# Fitting a nanobody to a GCN5-related N-acetyltransferase

The site considered here, on a GCN5-related N-acetyltransferase from Burkholderiaceae, poses a problem of mixed chemistry. Its strands carry leucines and valines, while the surrounding surface bears both arginines and acidic residues. A binder has to cover nonpolar surface without leaving buried charges short of partners.

Target sequence: MPEPQTITLRSATSHDAELVARLHTLSWQNAYSHILPAAYLSDEAPTEHASRWRRYFDRNEAEWGLVLIAESDGAPIGFVSAERPVDSALGVLLDCLHVLPAYHGSGIGKRMIEAVRAWTRNIGVDKVHLLVLEGNVRAIGFYEHNGWRLAGVETSVIGGAEVAVRTYVIEA

Starting nanobody: EVQLVESGGGLVQAGESLRLSCAASGSIYFIRAWGWYRQPPGKQREGVAAIYSSGSTNYAESVKGRFAISKANAKNTVYLQMNSLRPEDTAVYYCKVLLWGDDYWGQGTQVTVSS

Backbone model:
């Protein structure tokens, strides 16, 4: 019989910047291999993610959002990040939700979303939004099945490629 | 690395219009907000206009009704249409982009409005 997996969520610290960046890159390379340019994912994204997370943790801690790392038996398997709102129209940004492929279907994605929603309520904000690339069929299906509502579609440029990006919103 | 390049500044007569552009390049996949700021001679930098990913806008009281901010996401570009310019609008204008909790600034473009 398979043993129940023990998956924990812990708050990230500044010592986790490199780890979070690696998880972010691995998740993008897996999820976006047929959406974003291969050369961008292999040659540029790792550096961009490393720089992004270093800068994030260099901020004043009062300006940090939420970053939680999911671990299975002490090994990191994913993370979630959310940013404080910049306006009231869309609320908190659920910026990253990444789970390594071996752990898809474990329920950890839903647990991380609920942690973001709880944090959002705790800081007095009533909405969460996220962005997902058009063509990420798995993620779009997951969000719509879990009650997220489409709020808009806009074109963006990622890795030099024009891509459509969907905005989804949910109540906290 | 994110780079912002402003353009469209210059010398104009009072009452005329200018359109500023700011193009972002580099590591950009999500823009939470754009802002235009200005620094008048001998004064501190002040906010002029902002446009958020939602499409919502915000303006300094001194420019409401005269200035309009807009964006073209497919070009990673923000614009500032400045109408009915006054000598008091003379300043170096800067664009700013907010990606997630970190911001980047352009080097600025001079706008001079003569009487």
């Amino acid at each position: 019989m398979p043993e129940p997996q023990t998956i924990t969520l812990r708050s990230a610290t500044s010592h986790d910047a490199e780890l979070v960046a690696r998880l972010h890159t691995l998740s993008w390379q897996n999820a976006y291999s047929h959406i974003l340019p291969a050369a961008y994912l292999s040659d540029e994204a790792p550096t961009e993610h490393a720089s992004r997370w270093r800068r994030y943790f260099d901020r004043n801690e009062a300006e940090w959002g939420l970053v939680l790392i999911a671990e299975s038996d002490g090994a990191p398997i994913g993370f979630v990040s959310a940013e404080r709102p910049v306006d009231s129209a869309l609320g908190v940004l659920l910026d990253c939700l990444h789970v390594l492929p071996a752990y898809h279907g474990s329920g950890i994605g839903k647990r991380m979303i609920e942690a973001v929603r709880a944090w959002t309520r705790n800081i007095g904000v009533d909405k969460v939004h996220l962005l997902v690339l058009e063509g990420n069929v798995r993620a779009i299906g997951f969000y719509e099945h879990n009650g997220w509502r489409l709020a808009g579609v806009e074109t963006s440029v990622i890795g030099g490629a024009e891509v459509a990006v969907r905005t989804y919103v949910i109540e906290a | 690395e994110v780079q912002l390049v402003e353009s469209g500044g210059g010398l104009v007569q009072a009452g005329e219009s200018l359109r500023l552009s700011c193009a972002a390049s580099g590591s950009i996949y999500f823009i939470r907000a754009w802002g235009w700021y200005r620094q008048p001679p001998g004064k501190q930098r002040e906010g002029v206009a902002a446009i958020y990913s939602s499409g919502s806008t915000n303006y300094a009281e001194s420019v409401k009704g005269r200035f309009a901010i807009s964006k073209a996401n497919a070009k990673n570009t923000v614009y500032l249409q400045m109408n009915s310019l006054r000598p008091e609008d003379t300043a170096v204008y800067y664009c700013k982009v907010l990606l997630w909790g970190d911001d980047y600034w352009g080097q600025g473009t001079q706008v001079t409005v003569s009487s």

The structures and binding outcomes that follow all come from computation, and none has been measured. Residues are numbered sequentially along each chain, without an antibody numbering scheme. Every substitution is made in the binder, and each trial is compared with the parent sequence, the best design up to that point.

## Trial 1: Y29F and R32W

In CDR1, Tyr29 lies against target Trp28 and Ile158 and makes a backbone hydrogen bond to Ser156. Binder Arg32 hydrogen-bonds to the backbone of target Arg84 and rests on Val86 and Leu93. If we introduce Y29F and R32W, we see far looser predicted binding.

No reliable pose emerges, so the new contacts are unknown. Exchanging a flexible cation for a bulky indole is the more drastic change and the likelier cause, although it is not tested alone. The parent sequence stays.

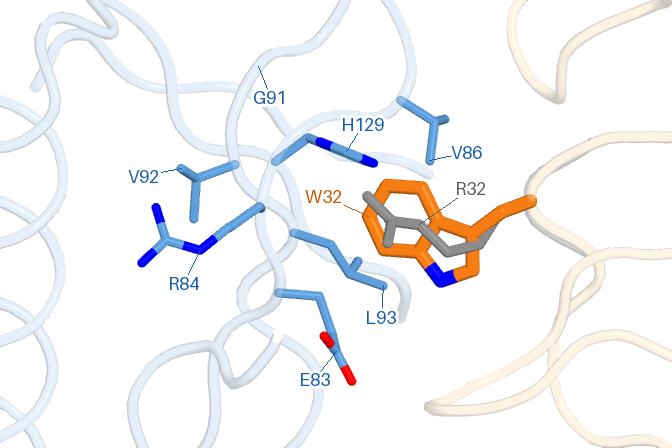
R32W is laid onto the parent's pose near target Arg84, Val86 and Leu93, with the old side chain gray, the new one orange and target residues blue. Each close-up shows one of several predicted models, with close polar atoms joined by dashes; a bond that most other predictions lack is treated as absent in the text.

## Trial 2: G101S, D102V and Y104Q

In CDR3, Gly101 grazes target Arg59 and Glu83, while Asp102 forms a salt bridge and Tyr104 a hydrogen bond with target Arg55. Should these three substitutions be made, recognition of the target is predicted to continue essentially unaltered.

Ser101 hydrogen-bonds to target Arg59 and meets Tyr56 and Glu83. Val102 still touches target Arg55, but Gln104 scarcely reaches it, and binder Trp100 leaves target Asp95. Gains and losses plausibly cancel, and nothing is carried forward.

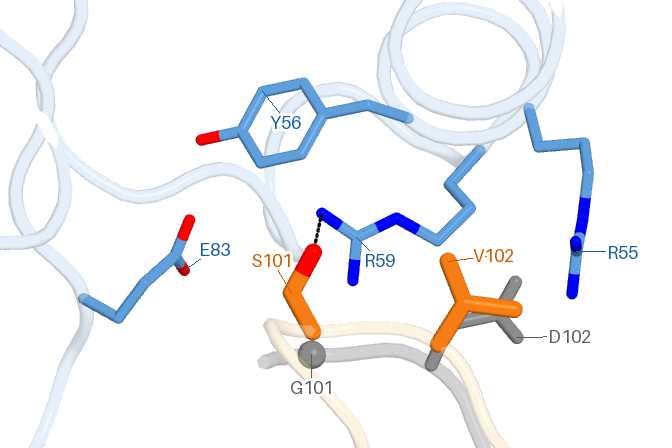
G101S and D102V are shown with target Arg55, Tyr56, Arg59 and Glu83.

## Trial 3: W100R and D102W

Binder Trp100 sits against target His24, Arg52 and Asp95, and binder Asp102 pairs with target Arg55. With W100R and D102W, predicted binding comes out stronger than for the parent sequence.

Arg100 forms a salt bridge with target Asp95, despite lying near the like charge of Arg52. Trp102 covers target Arg52 and Arg55, and binder Tyr104 also settles against Arg55. Both the new ion pair and the liking of aromatic rings for arginine could contribute. Both substitutions enter the parent sequence.

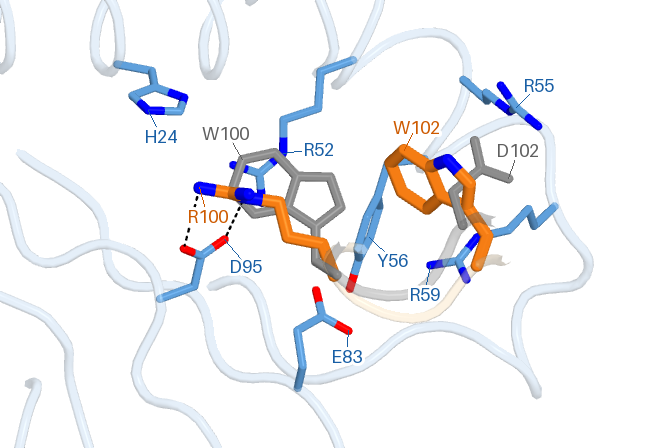
W100R and D102W are shown with target His24, Arg52, Arg55 and Asp95.

## Trial 4: Y29F and W102D

Binder Tyr29 touches target Trp28 and Ile158, and Trp102 lies on target Arg52 and Arg55. We make Y29F and W102D, and predicted affinity for the target is maintained.

Phe29 keeps both partners and adds target Leu133, while binder Phe30 loses target Leu133 and Ile158. Asp102 restores the salt bridge to target Arg55. The hydroxyl at 29 thus seems dispensable, and position 102 appears to accept either a ring or an acid. The parent sequence is unchanged.

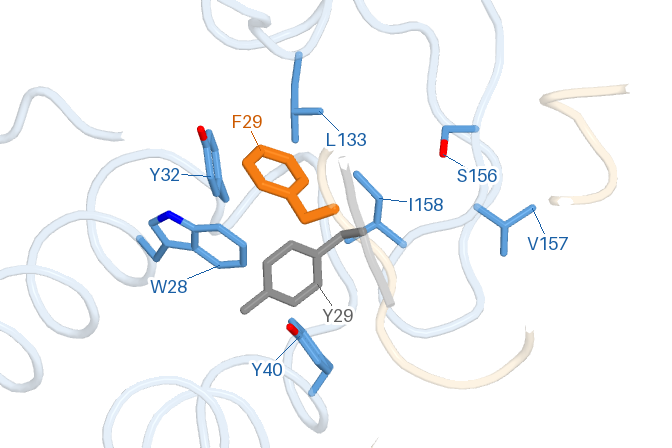
Y29F is shown with target Trp28, Leu133 and Ile158.

## Trial 5: W102S and Y104N

Binder Trp102 and Tyr104 both lie against target Arg55, and the tyrosine also hydrogen-bonds to it. For the W102S and Y104N variant, the computed strength of binding shrinks.

Ser102 only brushes that arginine, and Asn104 finds no lasting partner. These short, neutral side chains probably offer neither the surface nor the charge to hold it. Both are discarded.

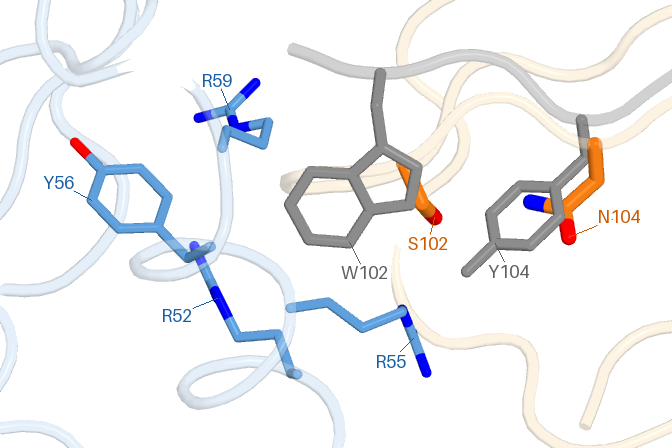
W102S and Y104N are shown with target Arg52, Arg55, Tyr56 and Arg59.

## Trial 6: S27H and F30V

In CDR1, Ser27 hydrogen-bonds to target Glu48, and Phe30 spans a nonpolar patch formed by target Leu131, Leu133, Ile158 and Val165. If we introduce S27H and F30V, we see looser predicted binding.

His27 touches target Glu48 without the hydrogen bond, and Val30 reaches only target Leu131. Valine is hydrophobic but seems too small for this patch, although the lost bond may matter too. Neither is kept.

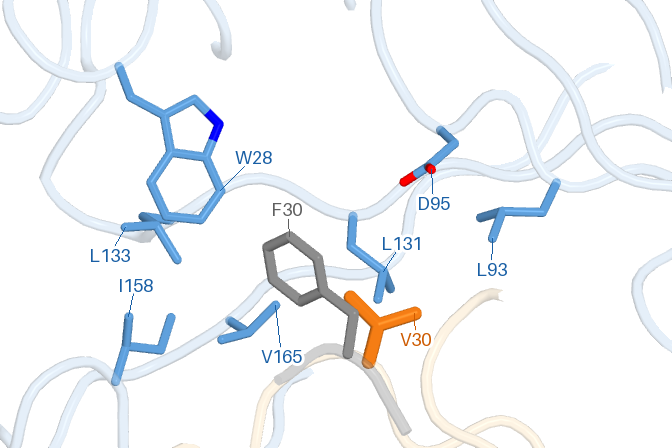
F30V is shown with target Leu131, Leu133, Ile158 and Val165.

## Trial 7: L98M and D103F

In CDR3, Leu98 rests on target Val86, while Asp103 hardly meets target Arg55. Should L98M and D103F be made, recognition is expected to continue much as before.

Met98 keeps the valine contact, Phe103 has no stable partner, and binder Gly101 gains a backbone hydrogen bond to target Glu83. An added ring presumably offers little when it has nothing to lie against. The parent sequence stays.

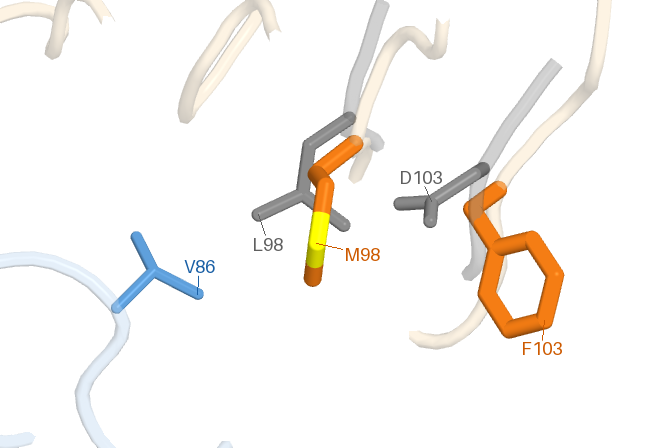
L98M and D103F are shown with target Val86.

## Trial 8: R32Q and R100E

Binder Arg32 engages the target's Arg84 backbone, Val86 and Leu93, and Arg100 pairs with target Asp95. With R32Q and R100E, modelled binding comes out far weaker than for the parent sequence.

The variant cannot be placed on the target with confidence. Glutamine lacks arginine's reach and charge, and a glutamate at 100 might be repelled by target Asp95. Either could be responsible, and both are dropped.

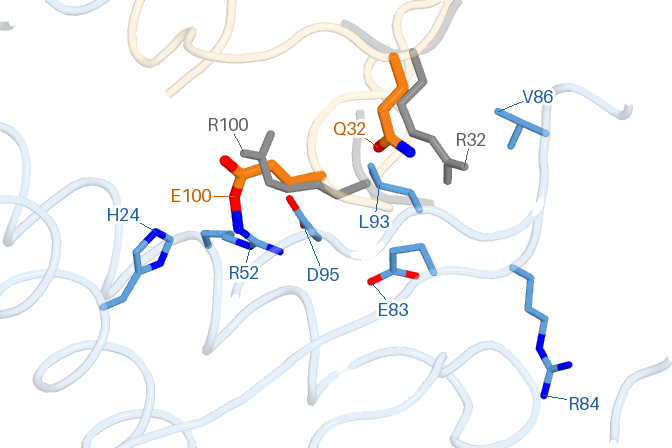
R100E and R32Q are shown with target Arg52, Arg84, Val86 and Asp95.

## Trial 9: S53L and S56R

Two CDR2 serines make only glancing contact, Ser53 with target Leu90 and Glu154, and Ser56 with target Ala89. For the S53L and S56R variant, the predicted strength of binding grows.

Leu53 nestles against target Leu90 and Leu131. Arg56 forms a salt bridge with target Asp87 and a hydrogen bond with Ser88. Each longer side chain appears to close a gap with matching chemistry, though their contributions cannot be separated. Both join the parent sequence.

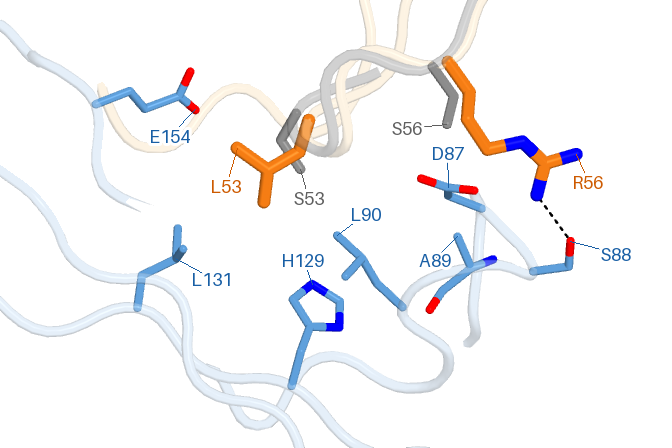
S53L and S56R are shown with target Asp87, Ser88, Leu90 and Leu131.

## Trial 10: F30Y and R100Y

Binder Phe30 covers its nonpolar patch, and Arg100 now touches target Asp95 without a salt bridge. We make F30Y and R100Y, and computed affinity worsens.

Tyr30 keeps target Leu131 and gains Leu93, but gives up Leu133, Ile158 and Val165. Tyr100 lies on target Arg52 and no longer meets Asp95. Burying a hydroxyl among hydrocarbons is costly, which may explain the shift at 30, and the charge lost at 100 may also count. Neither is retained.

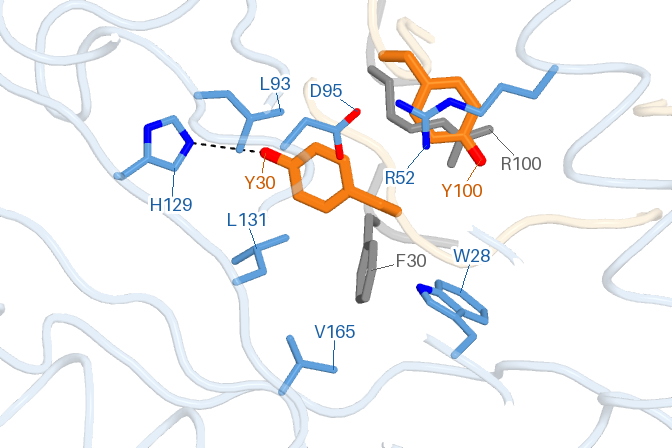
F30Y and R100Y are shown with target Arg52, Leu93, Asp95 and Leu131.

## Trial 11: I28V, R32S and Y52R

Binder Ile28 grazes target Val157, Arg32 bonds to the target's Arg84 backbone, and Tyr52 in CDR2 covers target Val86 and Asp87. If we introduce all three substitutions, we see looser modelled binding.

Val28 remains peripheral. Ser32 loses the hydrogen bond and most of the packing, and the binder's new Arg52 touches only target Asp87. CDR3 also sheds contacts, although binder Glu1 gains a salt bridge to target Arg55. A looser hold on the target's Val86 loop is a likely cause. The parent sequence stays.

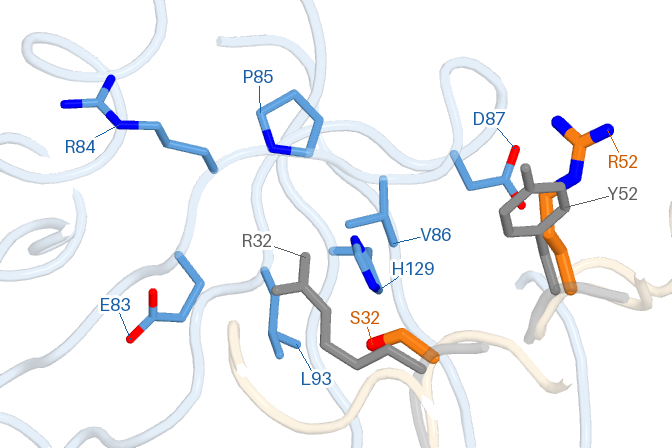
R32S and Y52R are shown with target Arg84, Val86, Asp87 and Leu93.

## Trial 12: L53F and W102L

Binder Leu53 touches target Leu90 and Leu131, while Trp102 now extends over target Arg52, Arg55, Tyr56 and Arg59. Should L53F and W102L be made, predicted recognition remains about the same.

Phe53 keeps target Leu131 and trades Leu90 for Glu154 and Val165. Leu102 retains all the tryptophan's partners, suggesting that this position does not need a ring. Neither substitution is adopted from this trial.

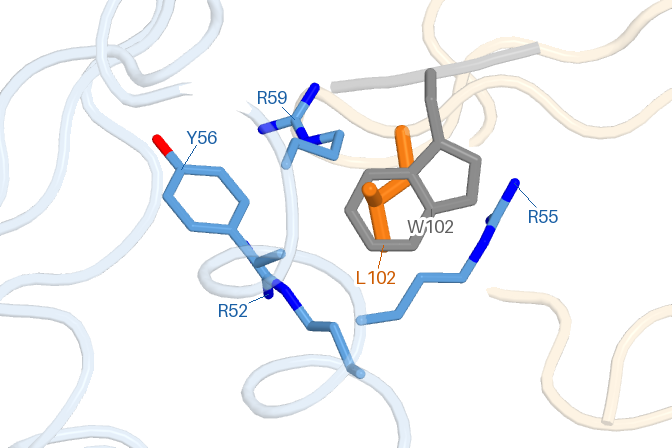
W102L is shown with target Arg52, Arg55, Tyr56 and Arg59.

## Trial 13: L53Y, R100L and Y104R

Binder Leu53 meets target Leu90 and Leu131, Arg100 touches target Asp95, and Tyr104 hydrogen-bonds to target Arg55. With these three substitutions, predicted binding comes out far weaker than for the parent sequence.

Tyr53 holds only target Leu131, and binder Phe30 loses most of its patch. Leu100 lies against target Arg52 and Asp95 but can pair with neither, while Arg104 brings a positive charge close to target Arg55. Repulsion and disturbed packing probably compound each other. All three are discarded.

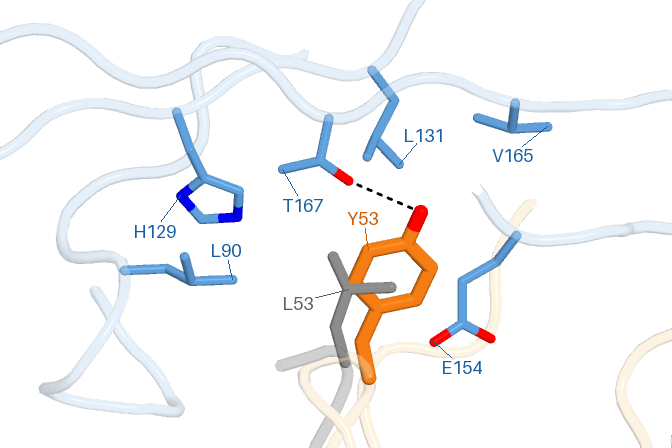
L53Y is shown with target Leu90, Leu131, Glu154 and Val165.

## Trial 14: N58E and L98I

Asn58 in CDR2 has no lasting contact with the target, and Leu98 rests on target Val86. We make N58E and L98I, and predicted affinity improves.

Glu58 likewise finds no partner, and Ile98 touches the same valine. Binder Glu1 gains a salt bridge to target Arg55, but that also appears in the poorer variants of trials 11 and 13. The contacts therefore do not explain the gain. Both substitutions pass into the parent sequence.

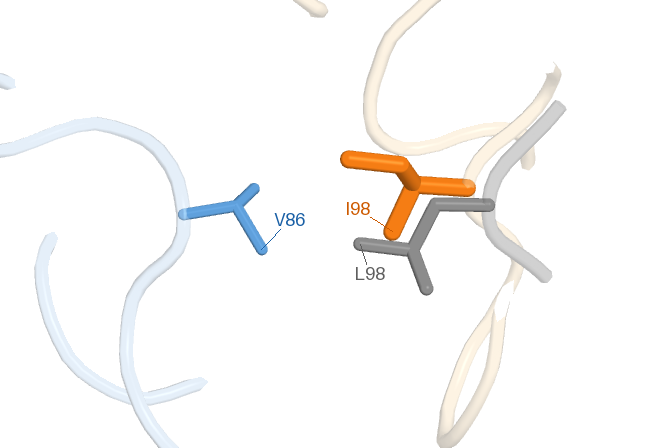
L98I is shown with target Val86.

## Trial 15: L53F, W102E and Y104W

Binder Leu53 touches target Leu90 and Leu131, Trp102 covers target Arg55, Tyr56 and Arg59, and Tyr104 hydrogen-bonds to target Arg55. For this triple variant, the modelled strength of binding grows.

Glu102 forms a salt bridge with target Arg55 and touches Arg59, while Trp104 lies against target Arg55. Binder Arg32 gains a salt bridge to target Glu83, although Arg100 leaves target Asp95. Phe53 repeats its contacts from trial 12, where there is no net gain. Offering one arginine both an acid and a broad ring may therefore be what helps, but no substitution is isolated. All three are carried forward.

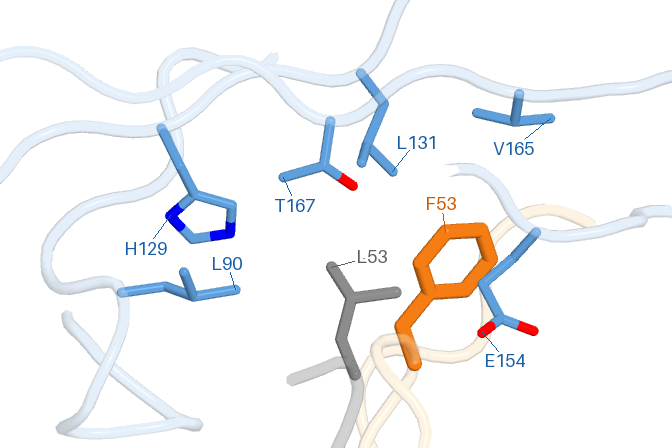
L53F is shown with target Leu90, Leu131, Glu154 and Val165.

## Trial 16: Y29L and R100Y

Binder Tyr29 lies on target Trp28 and Ile158, and Arg100 now rests against target Arg52. If we introduce Y29L and R100Y, we see looser computed binding.

Leu29 keeps the same partners, and Tyr100 touches target Arg52 without the like charge and adds a backbone hydrogen bond to Arg59. These contacts do not account for the decline, though leucine may fit the target's tryptophan less well than a ring does. The parent sequence stays.

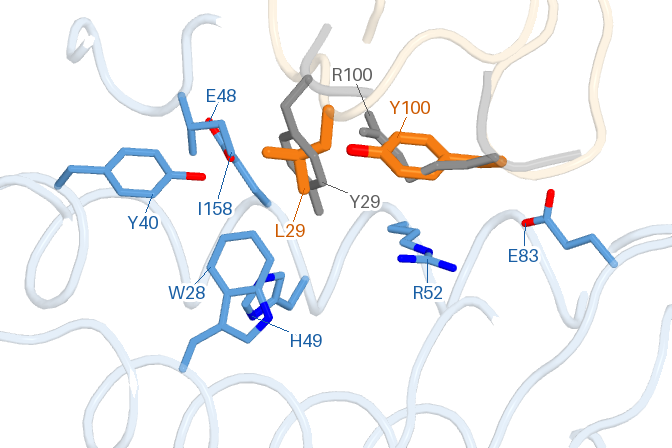
Y29L and R100Y are shown with target Trp28, Arg52 and Ile158.

## Trial 17: S54R and G55K

In CDR2, Ser54 hydrogen-bonds to target Asp87, and Gly55 skims target Glu154. Should S54R and G55K be made, recognition is predicted to continue largely unaltered.

Arg54 pairs with target Glu154, bonds to the Ala151 backbone and touches Leu90 and Thr167, while Lys55 stays marginal. However, the binder's framework residues Lys71 and Asn73 lose their bonds to that same glutamate. The arginine seems merely to take over an occupied partner, and neither substitution is kept.

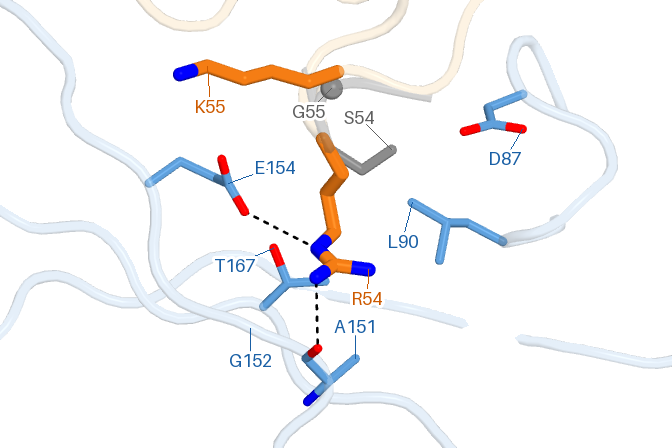
S54R and G55K are shown with target Asp87, Leu90, Ala151 and Glu154.

## Trial 18: F30Y and Y52Q

Binder Phe30 contacts target Leu131, Leu133, Ser156, Ile158 and Val165, and Tyr52 covers target Val86 and Asp87. With F30Y and Y52Q, predicted binding comes out far weaker than for the parent sequence.

Tyr30 again settles on target Leu93 and Leu131, this time hydrogen-bonding to His129. Gln52 loses target Val86, and binder Arg32 loses its salt bridge to target Glu83. The new hydrogen bond apparently cannot repay these losses. Both substitutions are dropped.

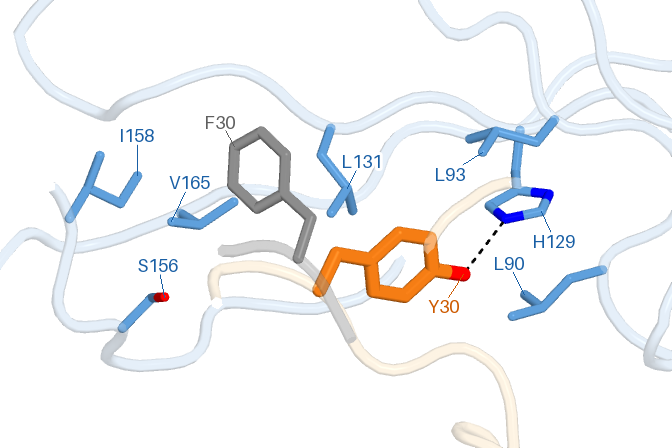
F30Y is shown with target Leu93, His129, Leu131 and Ile158.

## The resulting design

The best design is the variant from trial 15, which is predicted to bind far better than the starting nanobody and has a confidently modelled interface. Relative to the start, it carries S53F, S56R, N58E, L98I, W100R, D102E and Y104W.

Final sequence: EVQLVESGGGLVQAGESLRLSCAASGSIYFIRAWGWYRQPPGKQREGVAAIYFSGRTEYAESVKGRFAISKANAKNTVYLQMNSLRPEDTAVYYCKVILRGEDWWGQGTQVTVSS

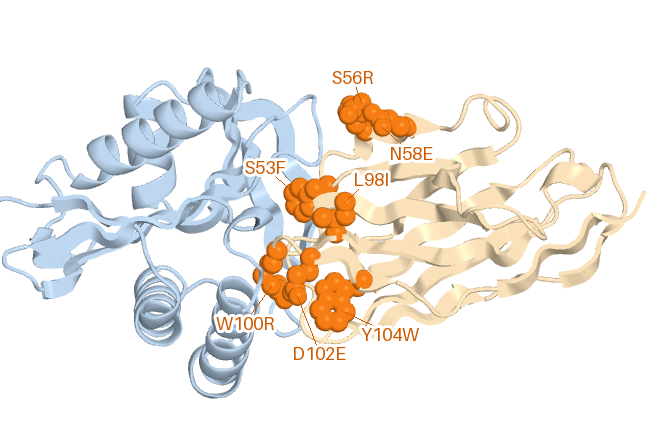
The final complex is shown with the target pale blue, the binder pale orange and side chains that differ from the start as orange spheres.

## What this target wants from a binder

Because substitutions are tested in groups, preferences at single positions are inferences. On the nonpolar surface, the predictions favor phenylalanine at binder position 30, an aromatic ring at 29 against target Trp28, and leucine or phenylalanine at 53 against target Leu131.

Along the target stretch from Glu83 to Asp87, they favor binder Arg32, Tyr52 and Arg56, with an aliphatic residue such as isoleucine at 98. Binder Ser27, Ser54, Lys71 and Asn73 supply further polar bonds to target acids. Facing target Arg55, the preferred combination is glutamate at 102 with tryptophan at 104, although 102 tolerates several chemistries. Arginine is favored at 100, since every variant that replaces it fares worse, even though its final contacts do not show why.

The predictions argue against shrinking Phe30 or giving it a hydroxyl, replacing Arg32 or Tyr52, putting short neutral residues at both 102 and 104, and placing a positive charge at 104 beside target Arg55.